The target was a bacterial YbaK/aminoacyl-tRNA synthetase-associated domain-containing protein.

Target sequence: MQTFPRFYAQNLLDFMKDLQISYQLYTHAPVFTVEESHKIDAEIPGTHTRNLFLRDKKETMFLVTLRHDTMIDLKKLSDLLGTGRFSFGSPERLWTYLGVKPGSVTPLSILNDTDKKVQLILEKGMMEADLVNFHPLDNSMTIGMPPSELMTILEKQGIKPQIIDLSPAAPDA

Starting minibinder: MELSLLEKAKILLEKVKDPRDRKLARAFIEVFEEIEKEIGEASEASEDEILDRIMDKIENDKELQYFAYRASVIFYRIQKINQ

This is the structural model for those sequences.
């Protein structure tokens, strides 16, 4: 694509600074494999996250951000949302609607969805953490912030995510 | 000429080293091979259609779904294996 998406790493970081968002920035080699991700994750404090890009039969798209160790139950999610069965969203859709390539996906990709075609879903367990980590649209960087700061960014852009409990029931204490 | 999504997936799955993941990777290769037979060897199917067919094959297998989630992240992060 010859044009830049509305947000890319540098102007996202600038935007967050203008909003006085509290975050920590870490730079590292670009991460391409799960093994590489594990090495970086061990060095960065906070809860690490992953992103799943989904589509339903009606062409509605979903960006799901969750703790990296959560085993998502797609059937439970589809039942809860009243959708039909999900499929994975393609790289073509990812670029078209979220302005990112695989490997650089982040909940902040939603800022590029100017047509509001993608529904953002945030895992409740992730939102209860003290710090959450994700890429700032660049897989050579990781930012860590309290979930409340993520919500501040989203509210400023008029985005209201769904916060859903994707974890299995916790055992009794 | 770019490799298809299915060809990229097969190449990446051959690099999986963990023994439990190797078993799941073999199951996934079988799924890809079934889909290739269903749509032919030409890359006529859209990425959406291929991904729909993958989900059809694994919809009742939570381990394969979890593996596919991990594998799809790997596939897209290693896009240039055979450029």
């Amino acid at each position: 694509m010859q044009t830049f998406p509305r947000f890319y790493a540098q102007n996202l970081l600038d935007f967050m600074k203008d909003l006085q968002i509290s975050y920590q920035l870490y730079t590292h080699a670009p991460v391409f494999t799960v093994e590489e991700s594990h090495k970086i994750d061990a060095e960065i404090p906070g809860t690490h996250t992953r992103n799943l890009f989904l589509r339903d039969k009606k062409e509605t798209m979903f960006l799901v951000t969750l703790r990296h160790d959560t085993m998502i139950d797609l059937k439970k999610l589809s039942d809860l949302l009243g959708t039909g069965r999900f499929s994975f969203g393609s790289p073509e859709r990812l670029w078209t609607y979220l302005g990112v390539k695989p490997g650089s996906v982040t909940p902040l990709s939603i800022l590029n969805d100017t047509d509001k075609k993608v529904q953002l879903i945030l895992e409740k367990g992730m939102m209860e953490a003290d710090l959450v980590n994700f890429h700032p649209l660049d897989n050579s960087m990781t930012i860590g912030m309290p979930p409340s700061e993520l919500m501040t960014i989203l509210e400023k852009q008029g985005i209201k995510p769904q916060i859903i409990d994707l974890s299995p029931a916790a055992p009794d204490a | 000429m770019e490799l298809s999504l299915l060809e990229k997936a097969k190449i990446l799955l051959e690099k999986v080293k963990d023994p439990r993941d190797r078993k799941l990777a073999r199951a996934f290769i079988e799924v890809f091979e079934e889909i290739e037979k269903e749509i032919g060897e030409a890359s006529e199917a859209s990425e959406d259609e291929i991904l729909d067919r993958i989900m059809d094959k694994i919809e009742n297998d939570k381990e394969l779904q979890y593996f596919a989630y991990r594998a799809s992240v790997i596939f897209y992060r290693i896009q240039k294996i055979n450029q």

All structures and outcomes here were computed, and none reflects a measured affinity.

Following E47D/D48N, predicted affinity for the target decreased sharply relative to the starting design. In the binder's third helix, Glu47 had rested against the target's Ser90 and Pro91 and hydrogen-bonded to the backbone of Glu92, while Asp48 formed salt bridges with the target's Arg55 and Arg93. The variant could not be placed on the target with confidence. A shorter side chain at 47 may have fallen short of its partners, and a neutral one at 48 could not complement the arginines' charge, but the two effects could not be separated. The starting design remained the baseline.

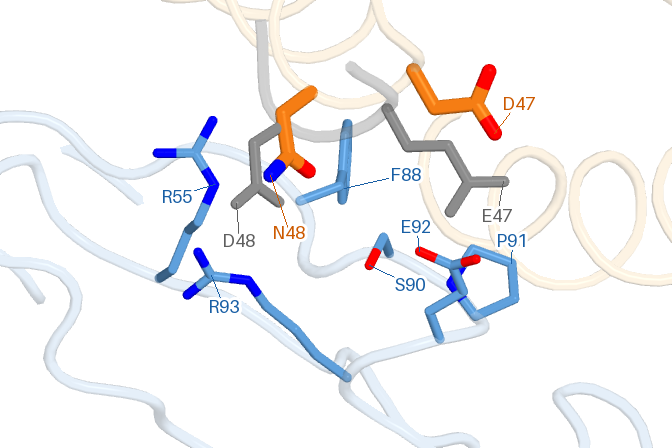
E47D/D48N near the target's Arg55, Ser90, Pro91, Glu92 and Arg93, with old side chains in gray, new ones in orange and target residues in blue. Here and below, any dashes link polar atoms that lie close in one sampled model; some don't hold up in repeat predictions, and the text doesn't count them.

K62L yielded a binder predicted to grip the target about as firmly as the baseline. Lys62, in the binder's fourth helix, had formed a salt bridge with the target's Asp73. Leucine lay against Met71 and Asp73 instead, and the binder's Met55 lost touch with the target's Arg85. Either the salt bridge was worth little or the new packing made up for it. The change was not kept.

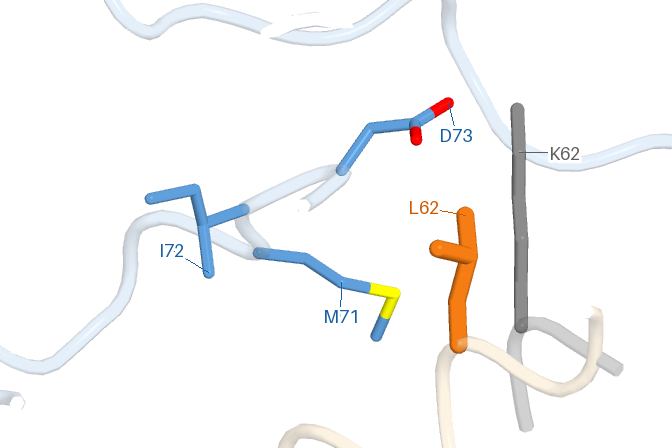
K62L beside the target's Met71, Ile72 and Asp73.

The predicted affinity conferred by Y69E/S72A exceeded that of the baseline. Tyr69, in the fourth helix, had leaned on the target's Arg50 and Leu52. Glutamate kept the Leu52 contact, reached Phe88 and formed a salt bridge with Arg50, giving that positive side chain a charged partner. The binder's Ser72 had no consistent contact, whereas alanine, which favors helices, grazed the target's Pro102. The binder's Arg70 and Val73 also met the target's Val34 and Gly103, respectively. The salt bridge was a plausible contributor, though neither change was tested alone. Both were carried forward.

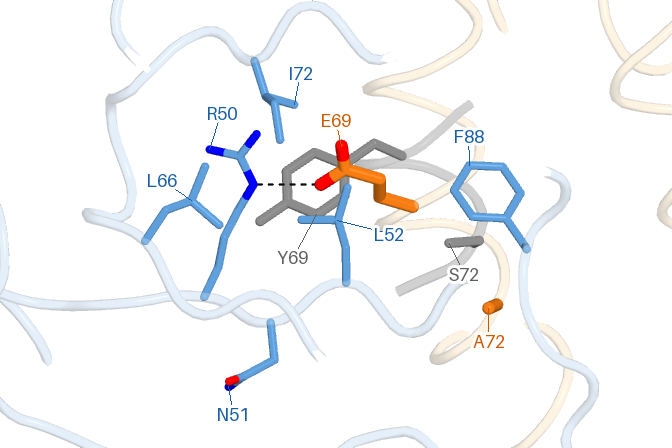
Y69E/S72A with the target's Arg50, Asn51, Leu52 and Phe88.

Our model estimated that E59M boosted binding. The binder's Glu59, in the loop between the third and fourth helices, had only brushed the target's Arg85, and methionine made similarly faint contact with Arg85 and Leu74. Elsewhere, the binder's Asp18 reached the target's Val34 and its Glu47 gained a hydrogen bond to the target's Ser90, while the salt bridge from Lys62 to the target's Asp73 disappeared. The contacts at 59 explained little, so the benefit may have come from a small adjustment of the whole interface. This variant became the baseline.

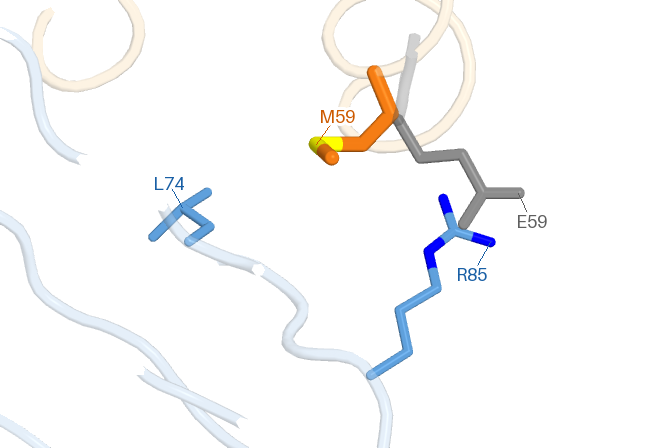
E59M next to the target's Leu74 and Arg85.

In this binder, R20K/E69L was predicted to reduce binding severely. Arg20, in the second helix, had touched the target's Val34, and Glu69 had held the salt bridge to the target's Arg50. No reliable binding arrangement emerged for the variant. Lysine preserved the charge at 20, whereas leucine left Arg50 without its acidic partner, making position 69 the likelier, though unproven, cause. Both changes were dropped.

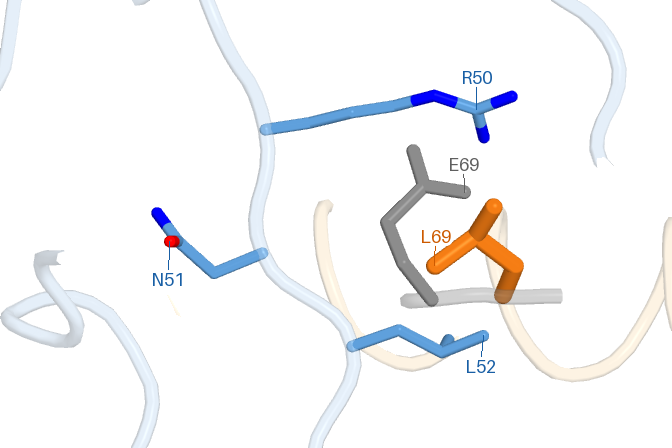
E69L near the target's Arg50, Asn51 and Leu52, with the variant laid onto the earlier design's pose.

With D21F/E69Q in place, predicted binding fell. In the second helix, phenylalanine made fuller contact with the target's Val34 than Asp21 had. Glutamine at 69 still lay against the target's Arg50 and Leu52 but could not form the salt bridge, and the binder's Arg70 lost both its Val34 contact and its hydrogen bond to the target's Phe32 backbone. Because glutamine has nearly the shape of glutamate, the result suggested that charge mattered at 69, although D21F may have contributed. The baseline was unchanged.

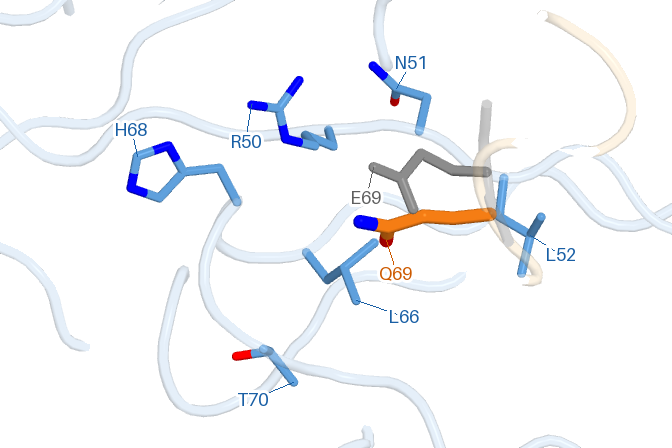
E69Q among the target's Arg50, Asn51, Leu52 and His68.

After I54L, modelled affinity decreased steeply against the baseline. Ile54, in the third helix, had sat against the target's Phe88. Leucine made no lasting contact with the target, and the binder adopted a different pose. The two residues are equally large but branch at different carbons, which may have disturbed the fit in this sequence, though the contacts did not show how. The change was set aside.

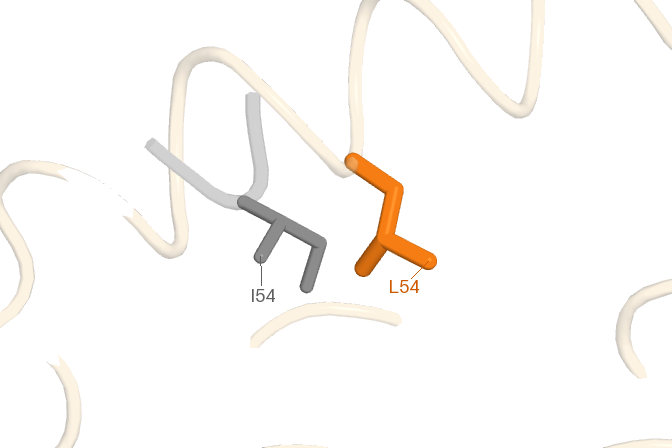
I54L with the old binder laid onto the new pose, where no target residue is close enough to be drawn.

R20Y/Y76W gave a binder expected to hold the target about as firmly as the baseline did. Tyr20 touched the target's Val34, as arginine had. In the fourth helix, Trp76 retained tyrosine's contacts with the target's Lys101 and Pro102 but not Pro91. The binder's Asp18 and Glu69 gained hydrogen bonds to the target backbone at Glu35 and Asn51, respectively, while Glu47 lost its bonds to the target's Ser90 and Glu92. Gains and losses may have cancelled, and neither change was retained.

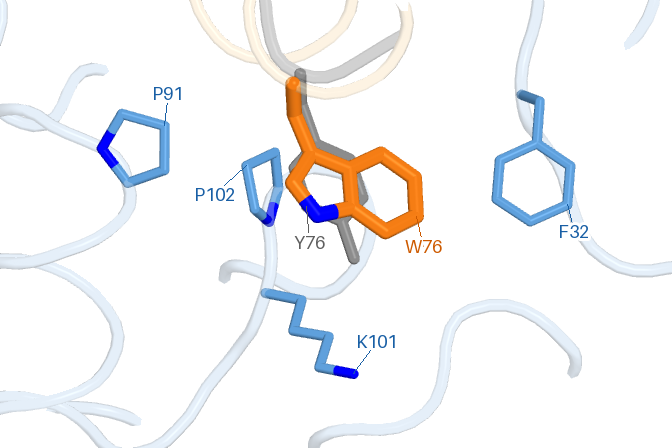
Y76W with the target's Phe32, Pro91, Lys101 and Pro102.

The computed affinity of M55K/Q65L surpassed that of the baseline. Gln65, in the fourth helix, had scarcely reached the target's Met71, but leucine settled against Leu52, Ile72 and Arg50, a patch whose aliphatic carbons suit a nonpolar side chain. In the third helix, Met55 had contacted the target's Leu74, Phe86, Ser87 and Phe88. Lysine kept only Ser87 and Phe88 and brought a positive charge near Arg85. The binder's Leu64 picked up Leu74, while its Tyr66 left the target's Met71. The contacts pointed to Leu65 as the more likely source of the gain, but no variant isolated it. Both changes entered the baseline.

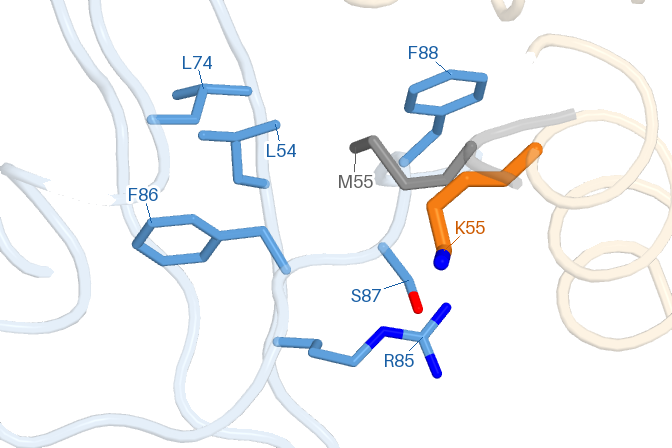
M55K near the target's Leu74, Arg85, Phe86, Ser87 and Phe88.

The model estimated that Y66F greatly diminished binding. Tyr66, in the fourth helix, had lain against the target's Val34, whereas phenylalanine contacted Arg50 and His68. In the third helix, Glu47 lost its hydrogen bonds to the target's Ser90 and Glu92. Removing the hydroxyl may have let the ring settle elsewhere and shifted the binder, although no hydrogen bond from that hydroxyl to the target was evident. Tyrosine was retained.

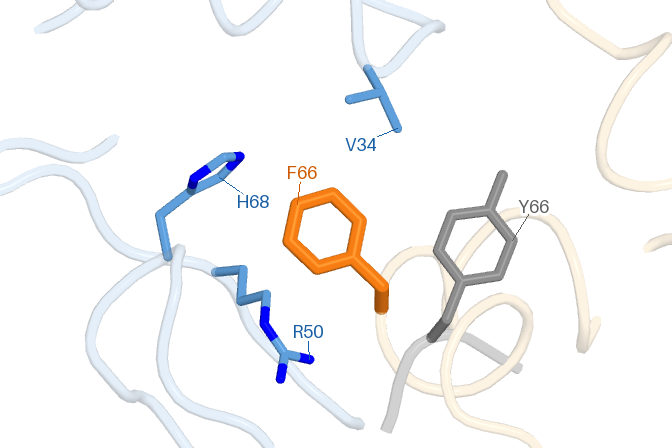
Y66F among the target's Val34, Arg50 and His68.

On the baseline that now carried M55K/Q65L, I54L was predicted to boost binding. Ile54 had been only skimming the target's Phe88, and leucine rested properly against the ring. The neighboring Lys55 gave up its own Phe88 contact, and the binder's Asp18 regained the target's Val34. The same change had been very costly in the earlier prediction, so its effect appeared to depend on context, perhaps on whether methionine or lysine lay beside it. This time it was carried forward.

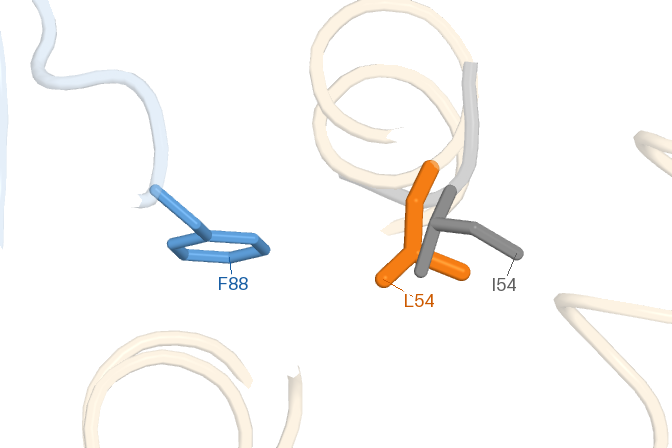
I54L beside the target's Phe88.

With Y66R/A72W/Q79F, all in the fourth helix, predicted binding fell drastically. Ala72 had fitted against the target's Pro91 and Pro102, while Tyr66 and Gln79 had made only glancing contact with the target's Val34 and Pro91, respectively. The variant had no dependable placement on the target. Tryptophan was probably too bulky for the space between the prolines, but the loss of Tyr66 or the new ring at 79 could also have been responsible. None of the changes was kept.

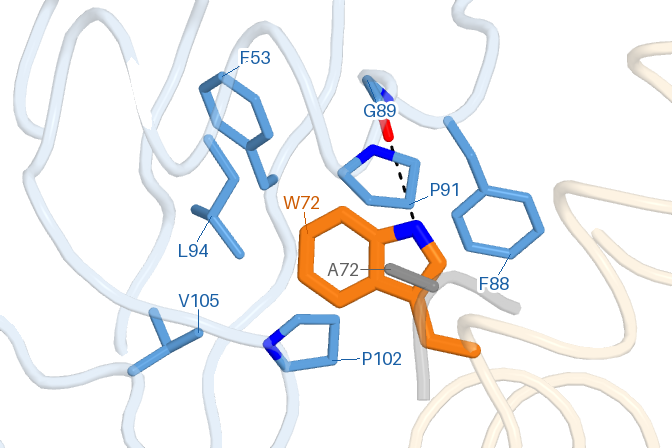
A72W surrounded by the target's Phe88, Gly89, Pro91, Leu94 and Pro102.

When Y66F was applied to the baseline containing Leu54, predicted affinity decreased markedly. Tyrosine's light contact with the target's Val34 gave way to light contacts with the target's Arg50, His68 and Asp69, and the binder's Glu47 again lost its hydrogen bond to the target's Ser90. The repeated result supported a role for the hydroxyl, although such sparse contacts did not account for the size of the effect. The baseline stood.

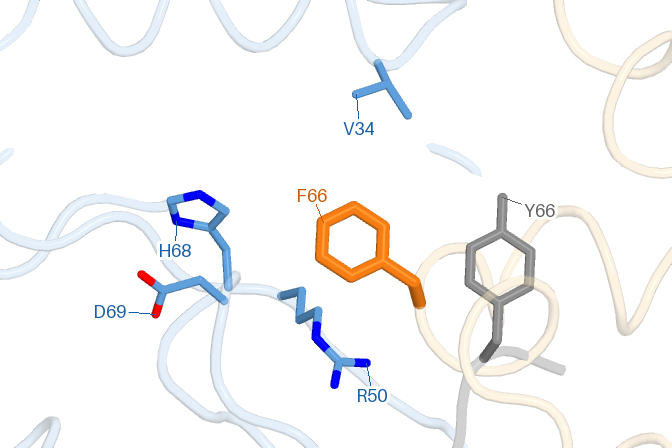
Y66F with the target's Val34, Arg50, His68 and Asp69.

D21E/F75L yielded a binder predicted to grip the target far less firmly than the baseline. The longer Glu21 made closer contact with the target's Val34. In the fourth helix, Phe75 had covered the target's Pro91, but leucine found no stable partner. The binder's Leu51 also came away from the target's Phe88, despite new contacts from Lys55, Leu65 and Tyr66. Aromatic rings stack well on proline, so losing Phe75 was a reasonable explanation, though D21E could not be excluded. Both changes were discarded.

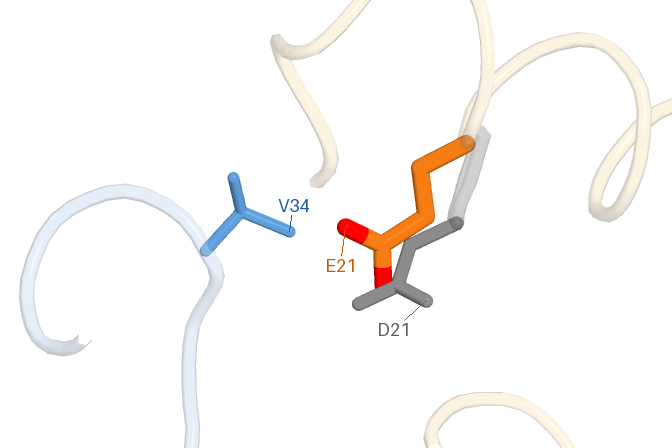
D21E near the target's Val34, with the old binder laid onto the new pose.

The affinity predicted for I58P/K62E/Y76W exceeded that of the baseline. Tyr76 had touched the target's Lys101 and Pro102, and tryptophan's broader ring added Phe32 and Pro91. Glu62 lay against the target's Met71, as lysine had. In the loop before the fourth helix, proline gave up Ile58's contact with the target's Phe88, while the binder's Lys55 gained Phe86 and Phe88. The wider reach of Trp76 may have helped, as might a stiffer loop. However, Y76W had brought no predicted gain alongside R20Y, so no single change could be credited. All three were kept.

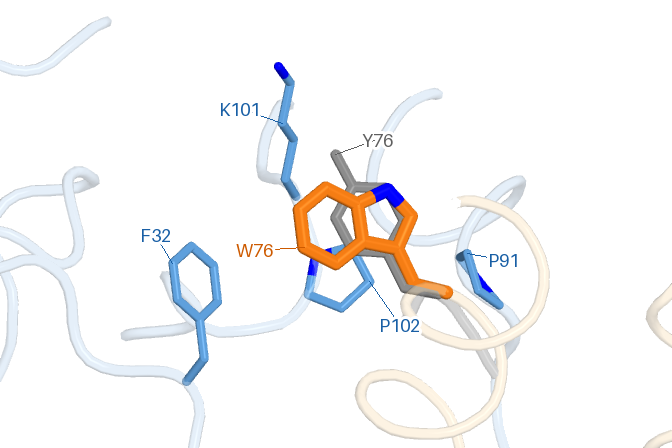
Y76W against the target's Phe32, Pro91, Lys101 and Pro102.

That variant was the best overall, with a confidently modelled interface and far stronger predicted binding than the starting design. It carried I54L/M55K/I58P/E59M/K62E/Q65L/Y69E/S72A/Y76W.

Final sequence: MELSLLEKAKILLEKVKDPRDRKLARAFIEVFEEIEKEIGEASEASEDEILDRLKDKPMNDEELLYFAERAAVIFWRIQKINQ

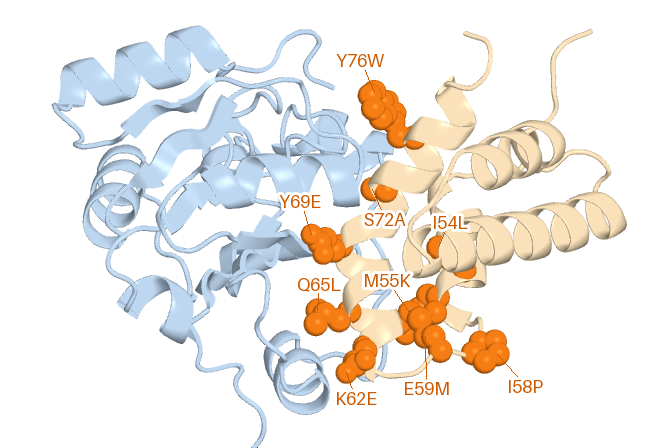
The final complex, with the target in pale blue, the binder in pale orange and side chains that differ from the start as orange spheres.

The predictions favored a binder whose third and fourth helices combined a nonpolar center with acidic partners for the target's arginines. The binder's Leu51, Leu54, Leu64, Phe67, Ala68 and Ala71 gathered around the target's Phe88, and Leu65 covered the target's Leu52 and Ile72. Among the acids, the binder's Glu69 paired with the target's Arg50, Asp48 with Arg55 and Arg93, Asp52 with Arg55, and Asp56 with Arg85, while Glu47 hydrogen-bonded to the target's Glu92 backbone. Near the target's Pro91 and Pro102, the favored designs had a small residue at 72 and aromatic rings at 75 and 76. Position 62 appeared tolerant, and the preference at 54 depended on the surrounding sequence.

The clearest change to avoid, on these predictions, was replacing Tyr66 with phenylalanine. Variants that removed the charge at 48 or 69, shortened Glu47, put a bulky ring at 72 or removed the ring at 75 were also disfavored, though each of those changes was seen only in combination with others.